The target is the ArnR1-like winged helix-turn-helix domain-containing protein from Candidatus Bathyarchaeota archaeon.

Target sequence: MTRRTRAEVILNILTLASNGVTKTRLMYHCNMNYMHFNRYLKELLEAELIQELKTNSAEGIIRKYKTTEKGMQLVEILRKAKEYINI

Starting nanobody: EVQLQASGGGLVQPGGSLRLSCAASGITKPPLPMSWYRQAPGKQREVVATIILKLLSLYQDSVEGRFTISRDMAKNTVYLQMNSLKPEDTAVYFCNAELAGRRLKEYWGQGTQVTVSS

The predicted pose of the binder on its target:
Amino acid sequence: MTRRTRAEVILNILTLASNGVTKTRLMYHCNMNYMHFNRYLKELLEAELIQELKTNSAEGIIRKYKTTEKGMQLVEILRKAKEYINI
Amino acid sequence: EVQLQASGGGLVQPGGSLRLSCAASGITKPPLPMSWYRQAPGKQREVVATIILKLLSLYQDSVEGRFTISRDMAKNTVYLQMNSLKPEDTAVYFCNAELAGRRLKEYWGQGTQVTVSS
């Protein structure tokens, strides 16, 4: 996997999660296997580019992921970089 | 006040190596991206490499495989290891950082001259 592919995956994840999304829906739209997606998700959580939102319900914990303000700023950086450097 | 201090430039023969350093001071959080730009005589300033936290490194096609960007998060320092240098790499090299906040704020360091000549 090239660095260009990695940057595009990160851009897609952060863009899709801008309004909050379940893990299953996010994985589906990113067209990634579970192991690769979880690796990216862990990295993005640790960098505080995405955040986990939990809601307790009678049926268990509902988990959504939402891009942080820092994450949206990264989205803008990556989109601008596409015009000047291969990502 | 945020300051970027770049160093490590010099004169080398083709095929040689240099390592540039850029230390950021006056910050409370690591910059989101740190980048190296260069400007050759008669050319526009262009991005050479960008590192985003420790998550992603991006390179201009002409330097990929020869240059490596890295950072020390604890020291807020970014490095550019430049190997297999060519005369075409001759330029003034500038470091750049963008800090997250209400708006991204961009900071530039002073340039450091790299000259690759026989």
């Amino acid at each position: 996997m090239t660095r260009r592919t990695r940057a595009e995956v990160i851009l897609n994840i952060l863009t899709l999660a801008s309004n909050g999304v379940t893990k299953t829906r996010l994985m589906y739209h990113c067209n990634m296997n579970y192991m690769h997606f979880n690796r990216y998700l862990k990295e993005l959580l640790e960098a505080e580019l995405i955040q986990e939102l939990k809601t307790n319900s009678a049926e268990g914990i509902i988990r959504k992921y939402k891009t942080t303000e820092k994450g949206m700023q990264l989205v803008e950086i990556l989109r601008k970089a596409k015009e000047y450097i291969n990502i | 006040e945020v300051q970027l201090q770049a160093s490590g430039g010099g004169l080398v023969q083709p095929g040689g190596s240099l390592r540039l350093s850029c230390a950021a001071s006056g910050i409370t959080k690591p910059p989101l991206p740190m980048s190296w730009y260069r400007q050759a005589p008669g050319k526009q300033r262009e991005v050479v490499a960008t590192i985003i936290l420790k998550l992603l490194s991006l390179y201009q096609d002409s330097v990929e495989g020869r240059f490596t960007i890295s950072r020390d998060m604890a020291k807020n320092t970014v490095y550019l290891q430049m190997n297999s240098l060519k005369p075409e790499d001759t330029a003034v090299y500038f470091c750049n950082a963008e800090l997250a906040g209400r708006r991204l704020k961009e900071y530039w360091g002073q340039g450091t001259q790299v000259t690759v000549s026989s």

All structures and binding outcomes here are computed predictions, with no measured affinities behind them.

## Variant 1: I52W, Y59W, R103S

In the nanobody's CDR2, I52 packs against target L74, while Y59 grazes target I85 and N86. R103, in CDR3, brushes target Q73.

Predicted binding is far weaker than for the starting design, which remains the parent. No reliable binding pose emerges. Tryptophan may be too bulky beside target L74, but any of the three mutations could be responsible.

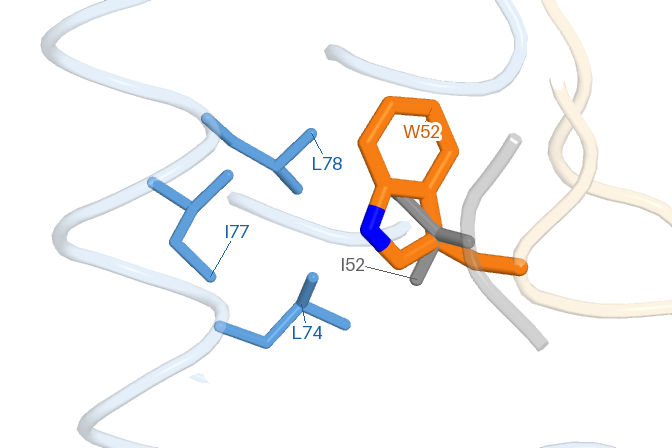
I52W beside target L74, I77 and L78, with the old side chain in gray, the new one in orange and target residues in blue. Throughout, dashed lines are the polar contacts of just the one model drawn; the text follows the consensus of the predictions, so the two can differ.

## Variant 2: Y59Q

This time Y59, with its light contacts to target I85 and N86, changes alone.

The variant ranks far worse, and its placement on the target is uncertain. Such marginal contacts don't explain so large a loss; glutamine might instead affect how CDR2 is held.

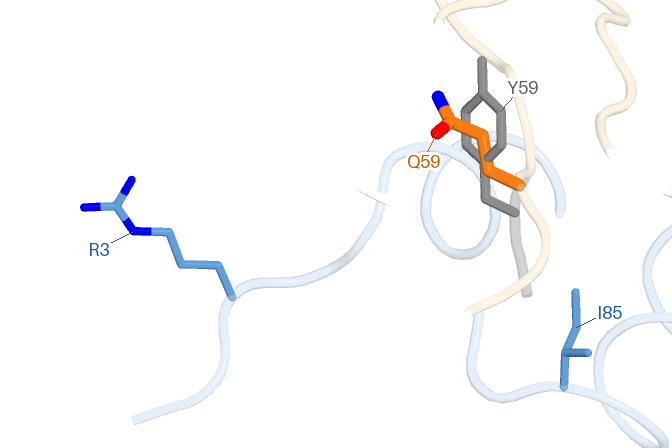
Y59Q shown with target R3 and I85.

## Variant 3: S57T

S57 sits in CDR2 between two interface leucines but makes no consistent contact with the target.

The mutation is predicted to be beneficial, and this becomes the parent. T57 has no steady contact either, so the gain is probably indirect, perhaps through the loop shape that presents binder L56 and L58.

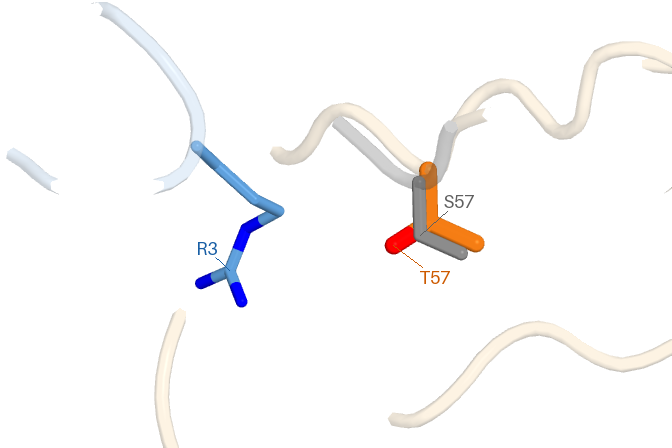
S57T shown with target R3.

## Variant 4: I52T, L55F, R103Q

L55, in CDR2, makes a backbone hydrogen bond to target R6 and packs against target I10 and E43. Binder I52 rests on target L74, and binder R103 skims target Q73.

Together the mutations are predicted to be very harmful, leaving no dependable pose. Threonine brings a hydroxyl into a hydrophobic contact, and phenylalanine may not fit the leucine's space, though the effects can't be separated.

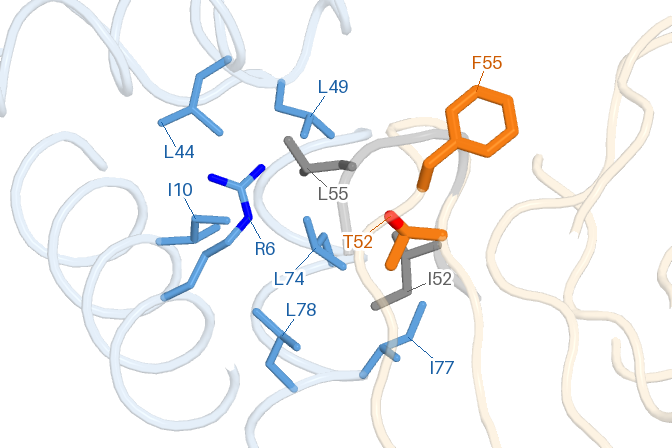
L55F and I52T laid onto the parent's pose, near target R6, I10 and L74.

## Variant 5: L32P, L53Q, L55A

L32, in CDR1, lies against target K70, Q73, L74 and I77. In CDR2, L53 lightly touches target A47 and K70, while L55 engages target R6, I10 and E43.

Predicted binding is much weaker, with no well-defined complex. Losing three leucines probably removes too much hydrophobic surface. L32P also creates a run of four prolines, which could distort CDR1.

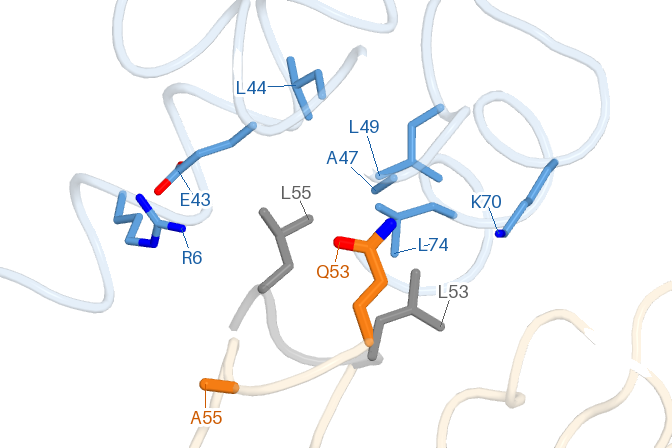
L55A and L53Q overlaid on the parent's pose, with target R6, E43, A47 and K70.

## Variant 6: E98R

E98, in CDR3, forms a salt bridge with target K80, and this mutation reverses its charge.

The change is predicted to be neutral, so the parent stays. The salt bridge disappears, R98 just reaches target I77, and framework V47 loses its packing against target Y84. The ion pair apparently contributes little overall, as is common when charges can be solvated by water.

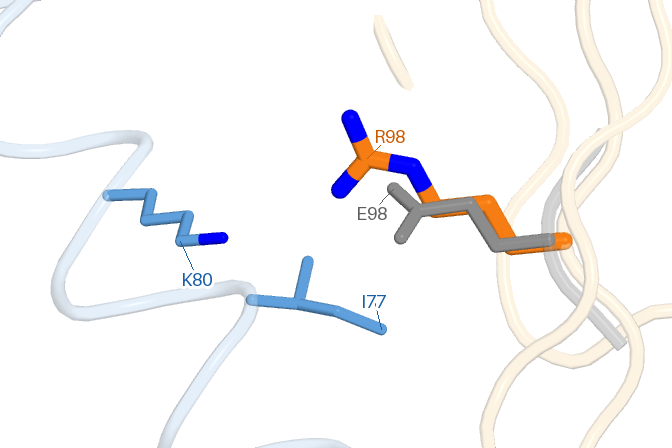
E98R beside target I77 and K80.

## Variant 7: I52A, T57S, E98L

Binder I52 contacts target L74, and binder E98 pairs with target K80. T57, which has no lasting contact, reverts to serine.

This combination ranks worse and is dropped. The nanobody adopts a different pose, with A52 still on target L74 and L98 against target Q73. Undoing S57T plausibly costs something, and the smaller alanine may locate CDR2 less precisely.

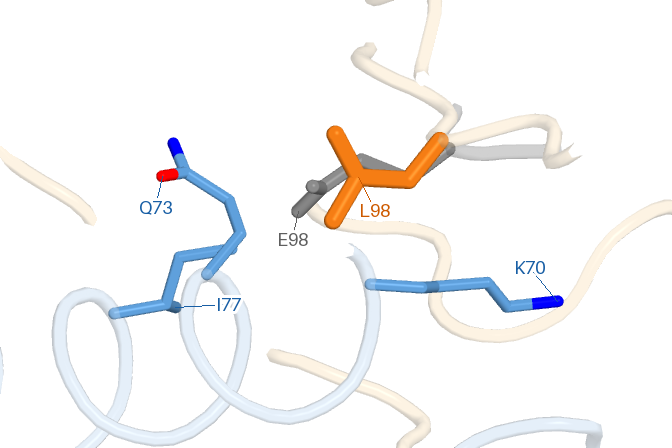
E98L with target K70, Q73 and I77, the parent overlaid on the new pose.

## Variant 8: P33I

P33, in CDR1, packs against target I77.

Isoleucine here is predicted to be strongly deleterious, and no trustworthy pose remains. Hydrophobicity alone seems insufficient: the larger side chain may crowd target I77 or displace the neighboring binder L32.

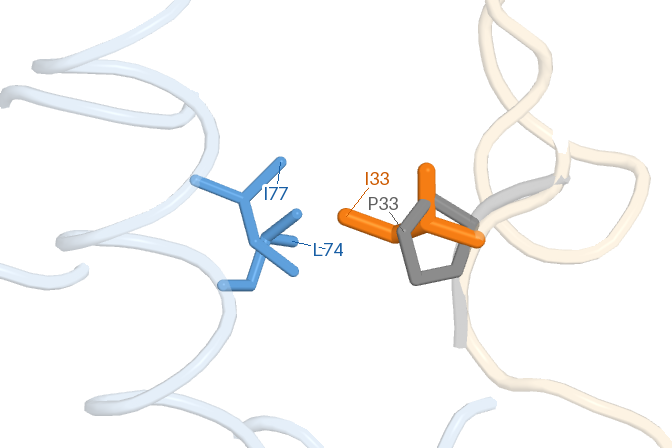
P33I laid onto the parent's pose, beside target L74 and I77.

## Variant 9: T57W, R103L, L104H

In CDR3, L104 packs against target Q73 and I77, while R103 only brushes that glutamine. Binder T57 has no regular partner on the target.

The variant ranks far below the parent and cannot be placed with confidence. Histidine is a more polar partner for target I77, and tryptophan could disturb CDR2; either might account for the loss.

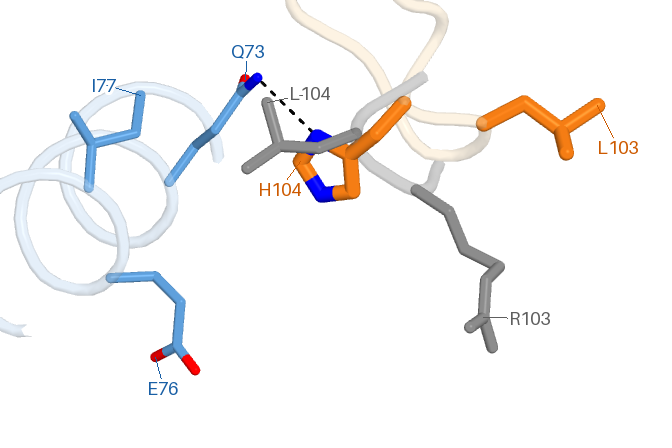
L104H and R103L near target Q73, E76 and I77.

## Variant 10: I52L, G101H, L104F

G101, in CDR3, hydrogen-bonds through its backbone to target Q73. Binder L104 covers target Q73 and I77, and binder I52 meets target L74.

Predicted binding weakens sharply, with no credible pose to inspect. Glycine permits backbone angles that histidine disfavors, so CDR3 may lose its shape. The other two mutations keep hydrophobic character but could spoil the fit.

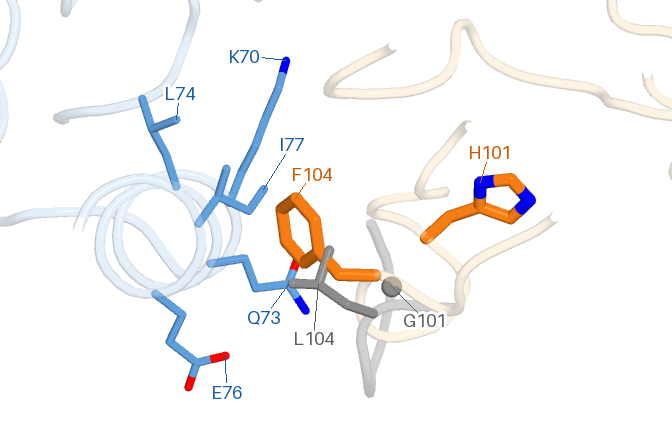
L104F and G101H on the parent's pose, with target K70, Q73 and I77.

## Variant 11: L53I, T57V, L58V

All three positions are in CDR2. L53 grazes target A47 and K70, T57 has no steady contact, and L58 loosely touches target A7, L78, A81, I85 and I87.

These conservative swaps are predicted to be very harmful, and the binding mode becomes uncertain. Replacing leucines with beta-branched residues may strain the loop, and T57V removes a hydroxyl that might support it.

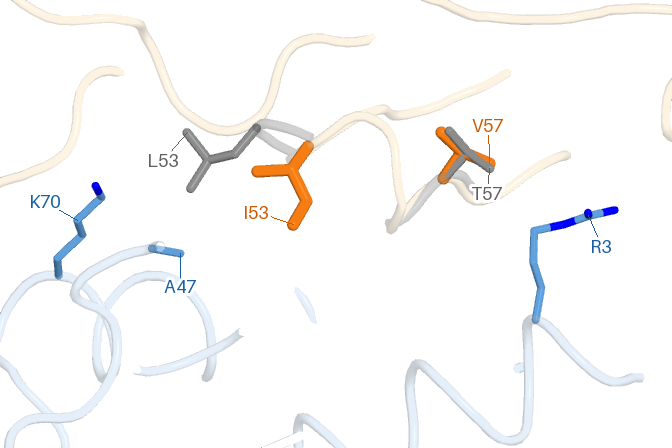
L53I and T57V superposed on the parent's pose, with target R3, A47 and K70.

## Variant 12: R103K

Binder R103 makes only glancing contact with target Q73.

Predicted binding is essentially unchanged, and the mutation is not carried forward. K103 keeps both the positive charge and the light contact, suggesting that arginine's guanidinium group has no special role.

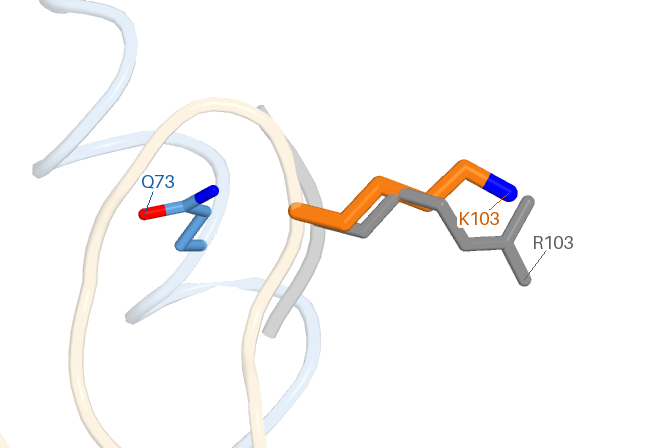
R103K next to target Q73.

## Variant 13: L55E, E98W, A100S

Binder L55 contacts target R6, I10 and E43. In CDR3, E98 pairs with target K80 and A100 brushes target Q73.

Predicted binding is weaker, so the parent is retained. E55 loses the leucine's contacts and lies near the like-charged target E43. W98 packs against target I77, and S100 hydrogen-bonds to target K70.

The pose also shifts. Binder L32 loses its packing against target Q73, L74 and I77, while binder P33 and I52 pick up target L74 and L78, respectively. Binder K29 approaches target K70, another like-charge pair. Repulsion and lost leucine packing probably outweigh the new contacts.

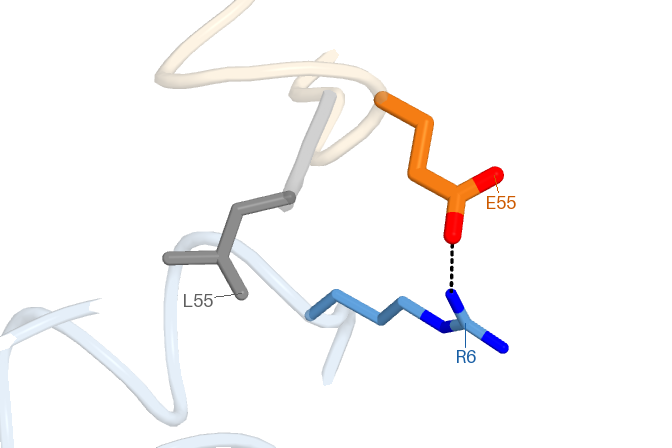
L55E near target R6, with the parent overlaid on the new pose.

## Variant 14: P33T, Y59R, E98M

In the parent, P33 rests on target I77, Y59 skims target I85, and E98 bridges to target K80.

The variant ranks better and becomes the new parent. T33 and R59 keep the old contacts, while M98 trades the salt bridge for packing against target I77. Extra nonpolar contact there is a plausible benefit, although no mutation is isolated. Position 33 evidently doesn't require proline, nor position 59 an aromatic ring. The contacts don't reveal why R59 is accepted here when Q59 was not.

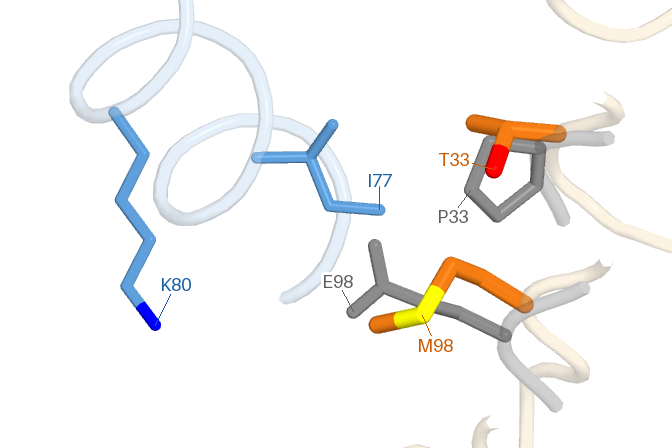
P33T and E98M with target I77 and K80.

## Variant 15: M98R

The parent's M98 lies against target I77.

Arginine is predicted to be harmless but brings no clear gain, so methionine stays. R98 also packs against target I77, and binder L53 gains packing against target K70. Arginine's aliphatic stem can probably stand in for methionine.

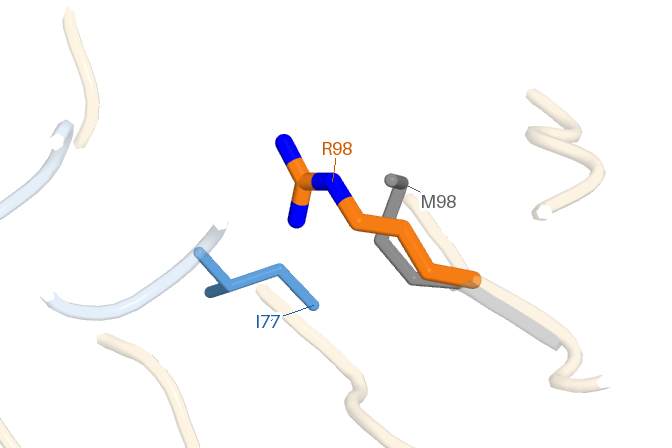
M98R beside target I77.

## Variant 16: T33A, M98R, R103K

Binder T33 and M98 both pack against target I77, and binder R103 grazes target Q73.

Predicted binding is stronger, and all three mutations are kept. A33 now only brushes target I77, R98 packs against it, and K103 retains the light contact with target Q73. M98R alone was neutral on this parent, as was R103K on the previous one. That hints at a benefit from less bulk at position 33, but T33A is never tested alone and the mutations may act together.

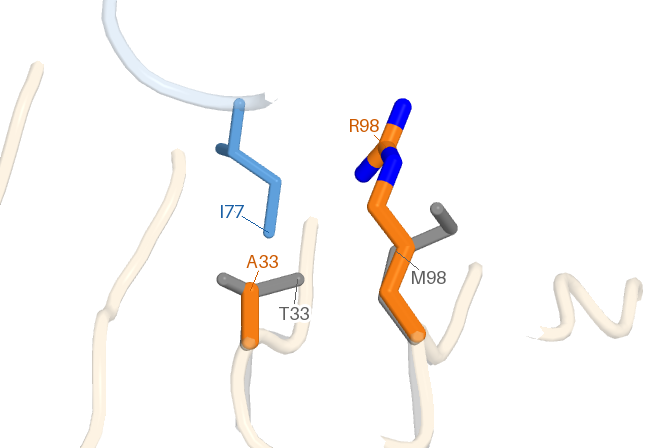
M98R and T33A around target I77.

## The resulting design

Variant 16 is the best overall. It carries P33A, S57T, Y59R, E98R and R103K, ranks far better than the starting nanobody, and has a confidently predicted interface.

Final sequence: EVQLQASGGGLVQPGGSLRLSCAASGITKPPLAMSWYRQAPGKQREVVATIILKLLTLRQDSVEGRFTISRDMAKNTVYLQMNSLKPEDTAVYFCNARLAGRKLKEYWGQGTQVTVSS

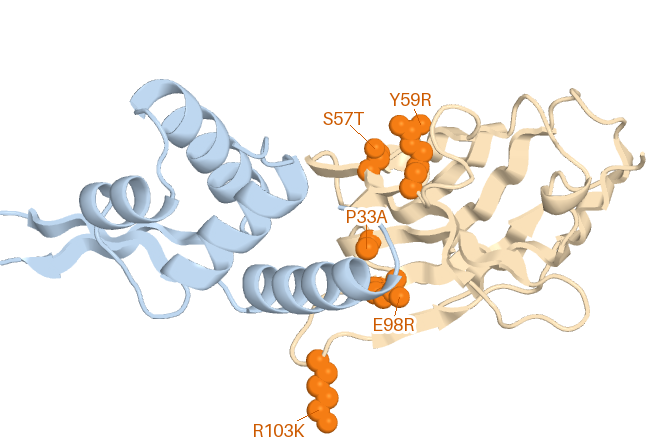
The final complex, with the target in pale blue, the binder in pale orange and side chains that differ from the start as orange spheres.

## What this target wants from a binder

The predictions favor aliphatic side chains against the target's helices. Binder L32, I52 and L104 together cover target K70, Q73, L74 and I77. Binder L55 and L56 cover the patch around target R6 and I10, while binder L53, V47 and L58 reach target L49, I85 and I87, respectively. Backbone hydrogen bonds link binder L55 to target R6 and binder G101 to target Q73. Every variant that replaces one of these residues ranks worse, though always with other mutations present; binder V47 and L56 are untested.

Around that core, the predictions favor a small residue at binder position 33 and threonine at 57. Position 98 suits a long, flexible side chain that reaches target I77, and the salt bridge to target K80 is dispensable. Tyrosine or arginine is accepted at 59, and arginine or lysine at 103.

The clearest mutations to avoid are P33I and Y59Q, each predicted to be very harmful alone. With less certainty, the predictions also argue against resizing the core's aliphatic residues, making them polar, replacing binder G101, or placing an acidic side chain near target E43.